Target: DUF1642 domain-containing protein from the Terrabacteria group, possibly a single domain of it.

Target sequence: MRSKKEKLYTVEIPNPNDKYCMNALKRLPSGKIQLVLLHRSNTRYFKNEEYQLTESEIKQDFEWAWQFAKPVEEK

Starting antibody Fv, with heavy (HC) and light (LC) chains each numbered sequentially: VH: QVQLVQSGAEVKKPGASVKVSCKASGYTFTDLIIHWVRQAPGQGLEWMGETDIKFDYITYNEKFKGKATMTRDTSTSTAYMELSSLRSEDTAVYYCTIEHRYILTSRYWGQGTLVTVSS VL: DIVMTQTPLSLSVTPGQPASISCRSSQSVVDSDGYTYLEWYLQKPGQSPKLLIYKVSNRASGVPDRFSGSGSGTDFTLKISRVEAEDVGVYYCFQETYNPLTFGQGTKLEIK

Co-folded model of the target and the binder:
Amino acid sequence: MRSKKEKLYTVEIPNPNDKYCMNALKRLPSGKIQLVLLHRSNTRYFKNEEYQLTESEIKQDFEWAWQFAKPVEEK
Amino acid sequence: QVQLVQSGAEVKKPGASVKVSCKASGYTFTDLIIHWVRQAPGQGLEWMGETDIKFDYITYNEKFKGKATMTRDTSTSTAYMELSSLRSEDTAVYYCTIEHRYILTSRYWGQGTLVTVSS
Amino acid sequence: DIVMTQTPLSLSVTPGQPASISCRSSQSVVDSDGYTYLEWYLQKPGQSPKLLIYKVSNRASGVPDRFSGSGSGTDFTLKISRVEAEDVGVYYCFQETYNPLTFGQGTKLEIK
């Protein structure tokens, strides 16, 4: 059985009221996608897999945020 | 082709300052986290700090606060580290190295800049 | 600060024989979500360091499969199944989980 590797994206939404903060989409342990606020001093969040989402995960409840999606590669 | 090109070797007297540059090419500069790492002669590697280029946010190793000042210029895709009040103990090779926000295993290093501090 | 302690500090290995380098952290380098950003670097003579292993056990692109990483929590190991002449240099472990980021003191590998 061959494995299937879905393309992953990071969704980061600028905060116009505070240049040191942004909103990001995060997968919760439940599988639900949540919009969270991050201070940019959290410099390693982009390495965490719960911030690396499939297109379908994003578009389920956050299709308006798809315009901010950036593809992520690990290799 | 990704490249980090650092400024050339410097010889300084105690009390002087030096500014090392690191020009990045091959990536969008604002996607980078740039780290500075030093290596004294015959010694190991020591992390000095990082600049998150997108946010111009600098995290210093506390050991180097007041010694190092890290800046960047997005118009020239260049990061800088200035060392002040140089002492002989600051003699080292200084490397820049990068991570990429979206290419998670990307690791490129500059060629290193030897700074020699002697009286 | 998290101190990364490597053992041994130097190794002399006959070509074709295995080598093993230990790295121990003074406290856990596992983040609250269970991720461990433990890396291994090789600095060959006269060169800049080069990534070998990321996230404990993943080989970087172009790294031969004779290199493997393992470990958890505070104890990590780099193994070379068959040492070759090109493997000479200084090996560093590096934790990127918590600030300040810290390297081990290095392990020099030589061919005897």

All structures and binding effects are computational predictions, not measurements.

## Mutant 1: HC Y57F

HC Y57F removes the hydroxyl from HC Tyr57, a CDR-H2 residue resting against the target's Arg40 and Ser41 (residues without an HC or LC prefix belong to the target). The predicted hold on the target is about the same, neither tighter nor looser.

HC Phe57 keeps both contacts, suggesting that the ring matters more than the hydroxyl. Elsewhere, LC Asp33 meets Asn48, while LC Tyr35 loses its hydrogen bonds to Glu49 and Glu50. The starting sequence remains the working design.

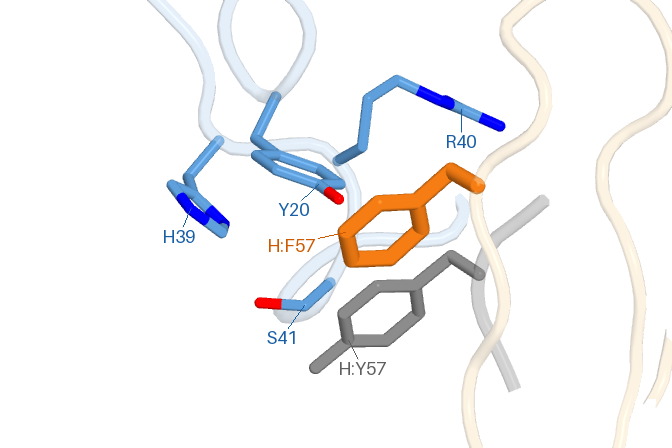
HC Y57F beside target Tyr20, His39, Arg40 and Ser41, with the old side chain in gray, the new one in orange and target residues in blue. Only one of the repeated predictions is pictured each time, with dashes for its possible hydrogen bonds; a bond that most other predictions lack is treated as absent in the text.

## Mutant 2: HC Y102V

HC Tyr102, in CDR-H3, hydrogen-bonds to Glu12, lies against Lys70 and pairs its backbone with that of Glu73. The HC Y102V mutant shows greatly reduced predicted binding.

No reliable bound arrangement emerges, so new contacts cannot be assigned. Valine is probably too short to cover the surface occupied by the ring. The substitution is dropped.

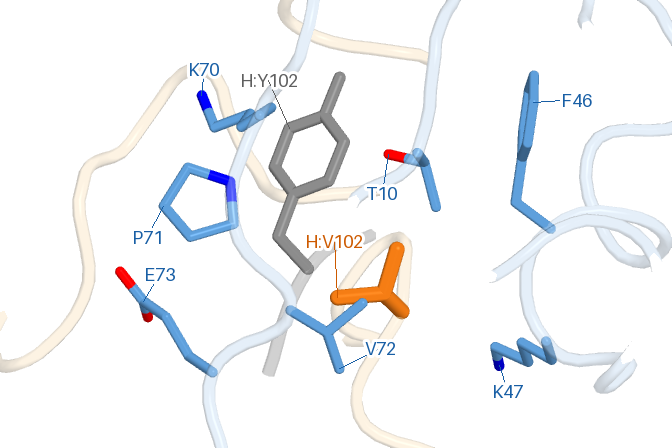
HC Y102V with target Thr10, Phe46, Lys47 and Lys70 to Glu73.

## Mutant 3: LC Y35S

LC Tyr35, in CDR-L1, touches Asn48 and Glu50 and hydrogen-bonds to Glu50 and the Glu49 backbone. LC Y35S is predicted to strengthen binding.

LC Ser35 makes no persistent contact with the target, and both the HC Arg101–Glu12 salt bridge and the LC Tyr37–Asn48 hydrogen bond disappear. These losses do not explain the gain, although the bulky tyrosine may have fitted poorly against this target loop. The mutant becomes the working design.

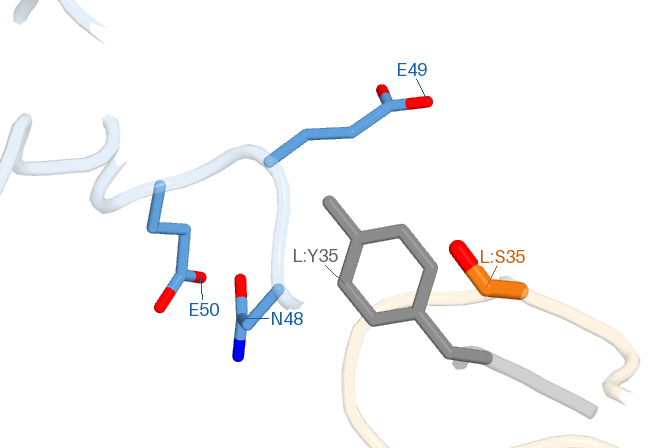
LC Y35S with target Asn48, Glu49 and Glu50.

## Mutant 4: LC L101P

LC L101P replaces a CDR-L3 leucine that leans on Arg44. The computed verdict on this mutant is detrimental.

LC Pro101 only grazes Arg44. In this background, the shorter side chain probably gives up useful nonpolar contact with the arginine's aliphatic stem. The working design keeps its leucine.

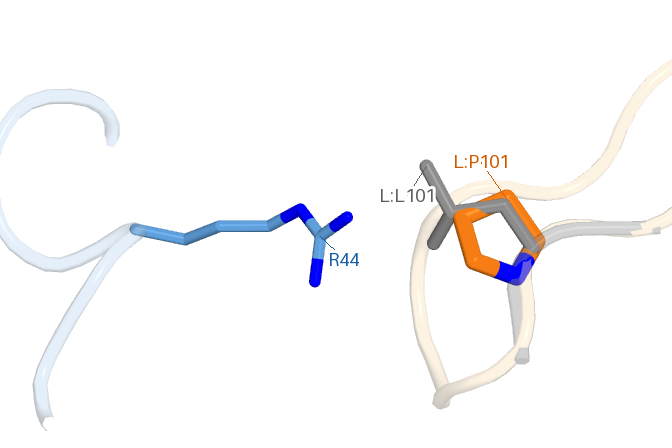
LC L101P with target Arg44.

## Mutant 5: HC Y57M

In the working design, HC Tyr57 contacts Arg40, Ser41 and Thr43. When HC Y57M is applied, binding is expected to weaken.

HC Met57 retains only the contact with Ser41. Since phenylalanine was tolerated, a flat aromatic face seems to suit the surface around Arg40 better than a flexible hydrophobic chain does. The substitution is not kept.

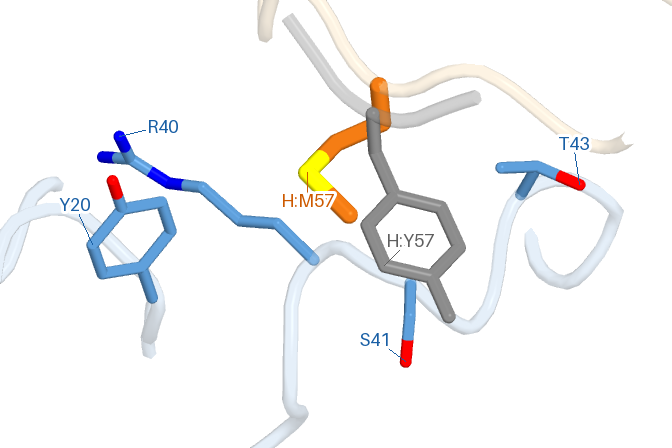
HC Y57M with target Tyr20, Arg40, Ser41 and Thr43.

## Mutant 6: LC Y37V/K55P/E96R

LC Y37V/K55P/E96R alters each light-chain CDR. LC Tyr37 (CDR-L1) lies along Lys47 and hydrogen-bonds to its backbone. LC Lys55 (CDR-L2) forms salt bridges with Glu49 and Glu74, and LC Glu96 (CDR-L3) with Arg44 and Lys47. The predicted hold on the target is far looser.

The mutant cannot be placed on the target with confidence. LC Arg96 would bring positive charge to a basic patch, LC Pro55 cannot form salt bridges, and LC Val37 lacks the ring and hydroxyl. Any of these could contribute, and none is carried forward.

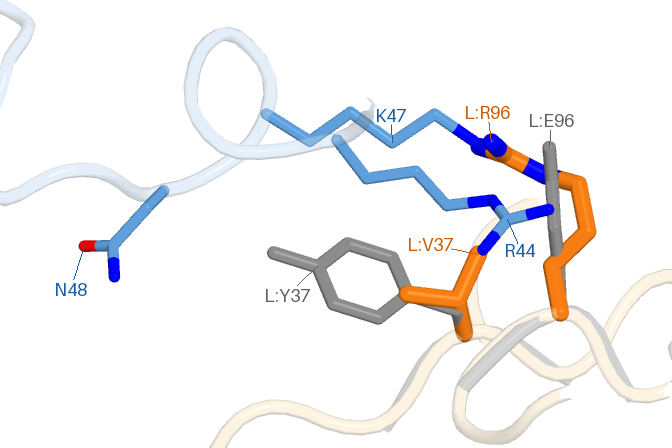
LC E96R and LC Y37V, laid onto the earlier design's pose, with target Arg44, Lys47 and Asn48.

## Mutant 7: HC L104R

HC Leu104, in CDR-H3, nestles against Phe46, Val72 and Glu74 and shares a backbone hydrogen bond with Glu73. The HC L104R mutant shows reduced binding in the model.

HC Arg104 keeps the Phe46, Val72 and Glu73 interactions and adds a hydrogen bond to the Phe46 backbone, but no longer touches Glu74. The LC Lys55–Glu74 salt bridge and the LC Leu101–Arg44 contact are also lost. A long, charged side chain probably fits this largely nonpolar site less well than leucine, which is retained.

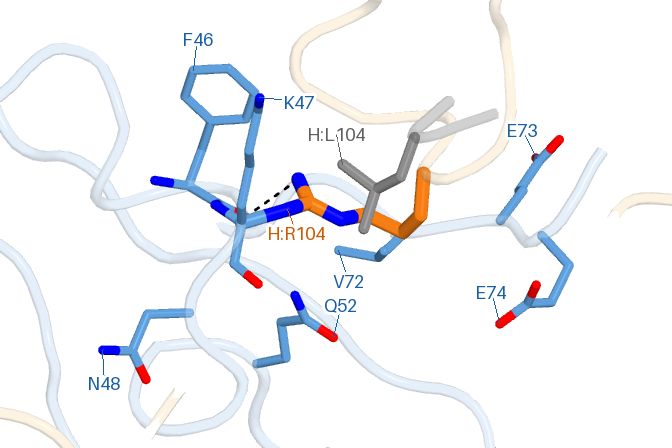
HC L104R with target Phe46, Lys47, Asn48, Gln52 and Val72 to Glu74.

## Mutant 8: HC Y57V

HC Y57V puts a small, branched residue in place of the ring that contacts Arg40, Ser41 and Thr43. It is predicted to weaken binding severely.

No dependable model of the complex results. Valine offers even less reach than methionine, which supports the inference that this position needs a broad aromatic surface. The working design is unchanged.

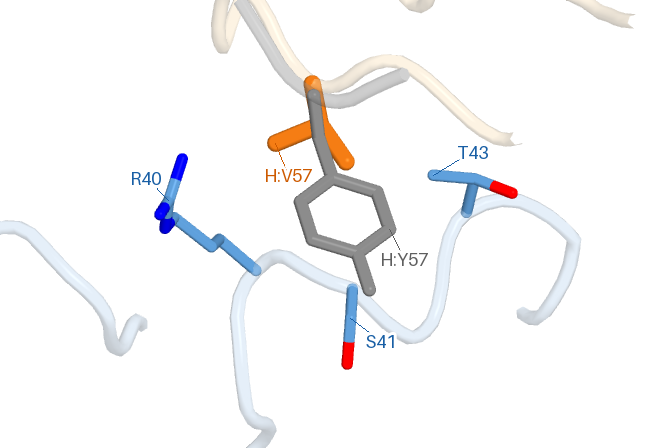
HC Y57V with target Arg40, Ser41 and Thr43.

## Mutant 9: HC Y102R

HC Tyr102 now touches Thr10, Glu12 and Lys70, hydrogen-bonds to Glu12 and pairs with the Glu73 backbone. For HC Y102R, the predicted effect is unfavorable.

HC Arg102 preserves the backbone pairing and still touches Lys70, but places its positive charge near that lysine. The Thr10 and Glu12 contacts vanish, as does the LC Lys55–Glu74 salt bridge. As with valine, losing the ring is a likely cost, perhaps joined here by charge repulsion. Tyrosine stays.

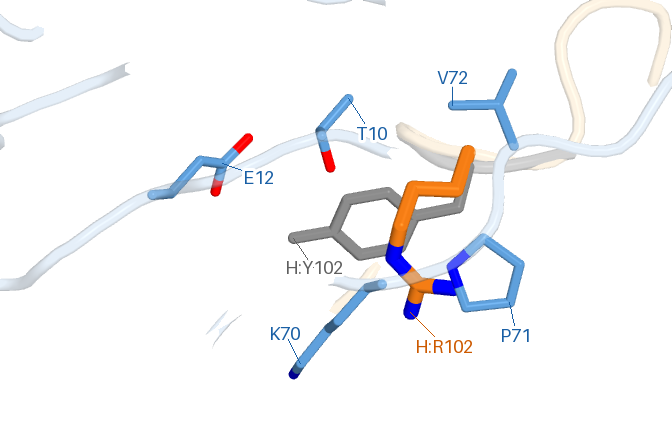
HC Y102R with target Thr10, Glu12, Lys70, Pro71 and Val72.

## Mutant 10: HC T105E

HC Thr105, in CDR-H3, rests against Glu74. With HC T105E, the association with the target should weaken.

HC Glu105 touches Glu74 and Lys75 and forms a backbone hydrogen bond with Glu74, while HC Arg101 regains its salt bridge to Glu12. However, HC Leu104 loses Phe46, and LC Lys55 loses its salt bridge to Glu74. An added carboxylate beside Glu74 may unsettle these neighboring interactions. The substitution is discarded.

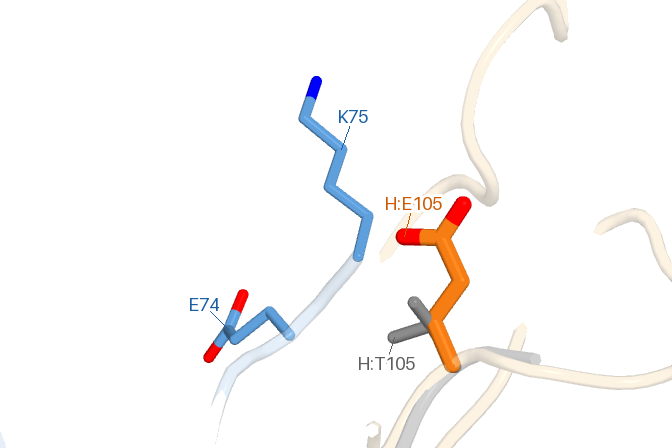
HC T105E with target Glu74 and Lys75.

## Mutant 11: HC T105F and LC S35I/L101P

This mutant combines HC T105F with LC S35I/L101P. Beforehand, HC Thr105 touches Glu74, LC Ser35 has no lasting target contact, and LC Leu101 leans on Arg44. The modelled grip on the target is tighter.

HC Phe105 spans Lys47 and Glu74, LC Ile35 reaches Asn48, and LC Pro101 again makes little contact with Arg44. HC Leu104 gains contact with Glu73 and a backbone hydrogen bond to Lys75, which HC Ser106 now also touches. HC Arg107 no longer sits near the like-charged Lys47, although LC Tyr37 loses its hydrogen bond to that residue's backbone.

Added nonpolar surface and closer pairing with the target's C-terminal segment plausibly account for the gain. No single substitution can be credited, and LC L101P, unfavorable alone, may simply be carried by the others. All three enter the working design.

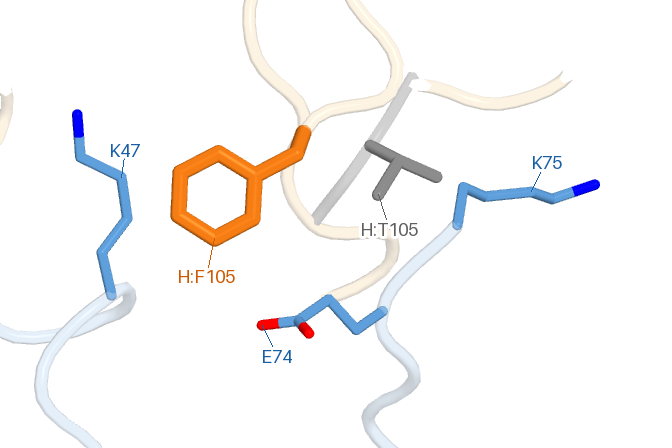
HC T105F with target Lys47, Glu74 and Lys75.

## Mutant 12: LC Y37V

At this stage, LC Tyr37 lies along Lys47 without hydrogen-bonding to it. The LC Y37V mutant shows poorer predicted binding.

LC Val37 still touches Lys47. HC Arg101 recovers its salt bridge to Glu12, while HC Arg107 again approaches the positive charge of Lys47. The contacts give no clear explanation, but a ring probably covers the lysine's aliphatic stem better than valine can. The substitution is not adopted.

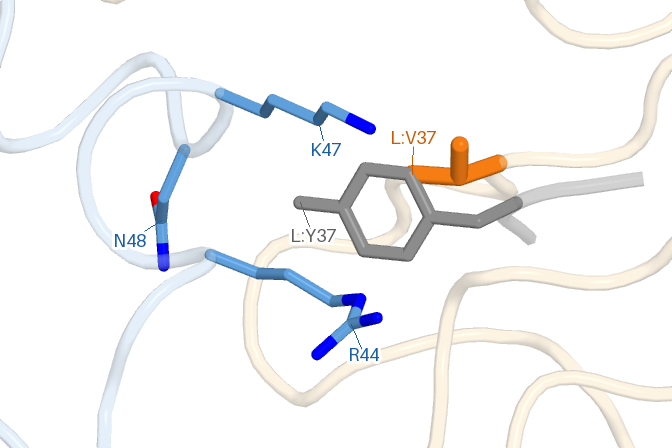
LC Y37V with target Arg44, Lys47 and Asn48.

## Mutant 13: LC I35P

LC I35P replaces the CDR-L1 isoleucine that touches Asn48. The substitution strengthens binding in the prediction.

LC Pro35 keeps that contact, and nearby LC Tyr37 gains contact with Arg44 and recovers its hydrogen bond to the Lys47 backbone. The HC Tyr102–Glu12 and LC Asp33–Asn48 hydrogen bonds are lost. Proline restricts the backbone and may hold CDR-L1 in a shape that seats LC Tyr37 better. This mutant becomes the working design.

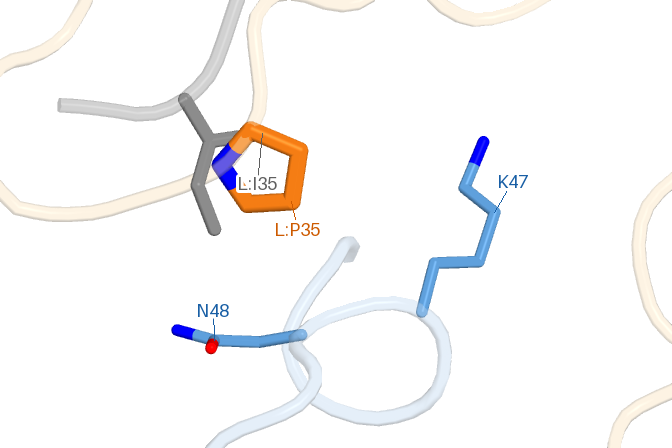
LC I35P with target Lys47 and Asn48.

## Mutant 14: HC F55Y/Y102F/L104F

HC F55Y/Y102F/L104F alters CDR-H2 and CDR-H3 together. HC Phe55 touches Arg40, and HC Tyr102 touches Lys70 and pairs with the Glu73 backbone. HC Leu104 contacts Phe46, Lys47, Val72 and Glu73 and pairs with the backbones of Glu73 and Lys75. The computed verdict is strongly detrimental.

HC Tyr55 adds hydrogen bonds to Glu12 and Arg40, HC Phe102 adds contact with Val72, and HC Phe104 extends to Gln52 and Glu74. The backbone pairing survives, and HC Ile103 meets Glu73. However, HC Glu99 loses Phe46, and HC Arg101 loses its hydrogen bond to Tyr45, though it also moves clear of Arg40.

The larger residue at HC 104 may displace its neighbors, but the contacts do not account for so large a decline or identify the substitution responsible. None is kept.

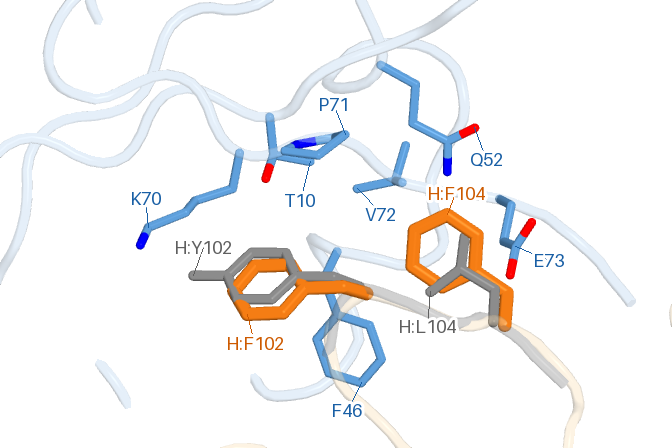
HC L104F and HC Y102F with target Thr10, Phe46, Gln52 and Lys70 to Glu73.

## Mutant 15: HC Y102F/L104F and LC N58R

Here HC Y102F/L104F is combined with LC N58R. HC Tyr102 and HC Leu104 start with the contacts just described, and LC Asn58, in CDR-L2, only brushes Glu74. With these substitutions, binding is expected to weaken.

Both phenylalanines make the same contacts as in mutant 14, and HC Glu99 again loses Phe46. LC Arg58 forms salt bridges with Glu49 and Glu74, and LC Lys55 replaces LC Tyr37 in hydrogen-bonding to the Lys47 backbone. The shared CDR-H3 pair is the likeliest liability. The milder decline could reflect either the new salt bridges or the absence of HC F55Y. The working design stands.

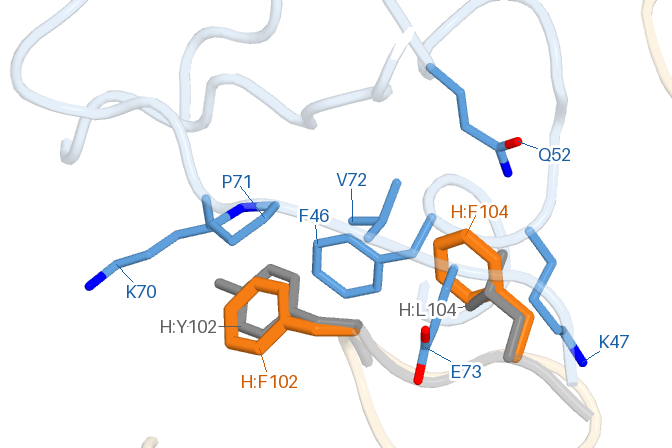
HC L104F and HC Y102F with target Phe46, Lys47, Gln52 and Lys70 to Glu73.

## Mutant 16: HC Y57W and LC Y37F

HC Y57W enlarges a ring that now contacts Tyr20, His39, Arg40 and Ser41. LC Y37F removes the hydroxyl from a residue that touches Arg44 and Lys47 and hydrogen-bonds to the Lys47 backbone. The predicted hold on the target is tighter.

HC Trp57 lies across Tyr20, Cys21, Met22 and Arg40 and hydrogen-bonds to the Lys19 backbone. LC Phe37 keeps its contacts with Arg44 and Lys47 without the hydrogen bond. Glu12 gains salt bridges from HC Lys54 and HC Arg101 and a hydrogen bond from HC Tyr102, while HC Phe55 and HC Arg101 withdraw from Arg40.

The broad indole fits the aromatic preference inferred at HC 57, although its contribution cannot be separated from that of LC Y37F. Both substitutions are kept.

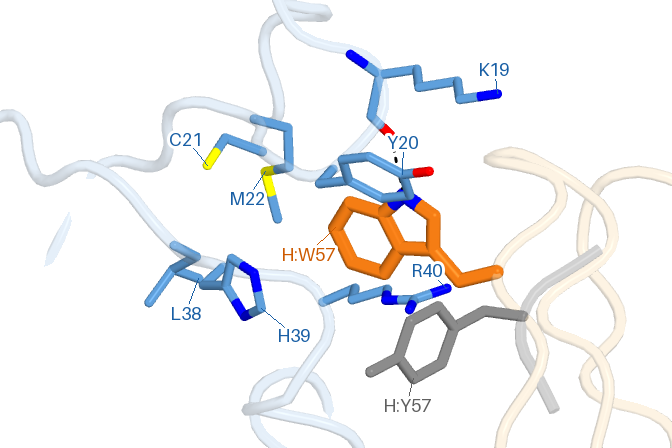
HC Y57W with target Lys19 to Met22 and Leu38 to Arg40.

## Final design and target preferences

Mutant 16 is the best design overall, carrying HC Y57W/T105F and LC Y35P/Y37F/L101P. Its interface is modelled with confidence, and its predicted binding is far better than that of the starting antibody.

Final sequence: VH: QVQLVQSGAEVKKPGASVKVSCKASGYTFTDLIIHWVRQAPGQGLEWMGETDIKFDWITYNEKFKGKATMTRDTSTSTAYMELSSLRSEDTAVYYCTIEHRYILFSRYWGQGTLVTVSS VL: DIVMTQTPLSLSVTPGQPASISCRSSQSVVDSDGPTFLEWYLQKPGQSPKLLIYKVSNRASGVPDRFSGSGSGTDFTLKISRVEAEDVGVYYCFQETYNPPTFGQGTKLEIK

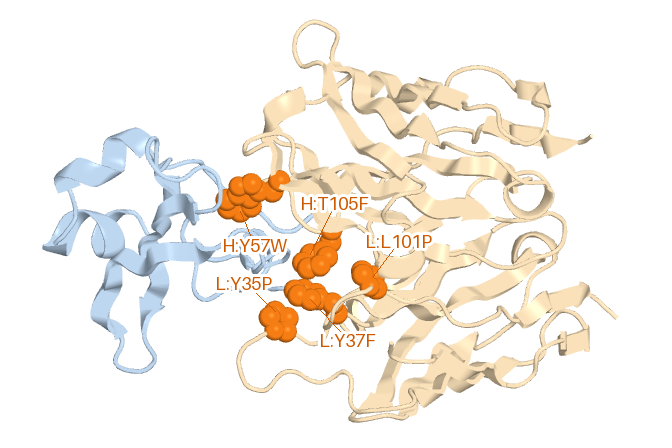
The whole final complex, with the target in pale blue, the binder in pale orange and side chains that differ from the start as orange spheres.

The predictions favor a CDR-H3 that pairs its backbone with the target's Glu73 and Lys75 and covers the surface around Phe46 and Val72. Tyrosine is preferred at HC 102, beside Thr10, Glu12 and Lys70, and leucine at HC 104. Phenylalanine at HC 105 accompanies improved predicted binding, though only in combination.

On either side, the models favor an aromatic residue at HC 57, near Tyr20, Met22 and Arg40, and another at LC 37, over Arg44 and Lys47. A compact residue suits LC 35 beside Asn48, with proline faring best.

Complementary charges complete the modelled interface, although most were never varied. HC Glu50, HC Glu99 and LC Glu96 meet the basic Arg44/Lys47 patch. HC Lys54 and HC Arg101 meet Glu12, and LC Lys55 meets Glu49 and Glu74.

The predictions disfavor valine or methionine at HC 57, valine at HC 102 or LC 37, arginine at HC 102 or HC 104, and glutamate at HC 105. They also disfavor LC L101P on its own and the combinations containing HC Y102F/L104F or LC K55P/E96R. Extra hydrogen bonds and salt bridges do not by themselves signal better predicted binding, since several mutants gain them and still fare worse.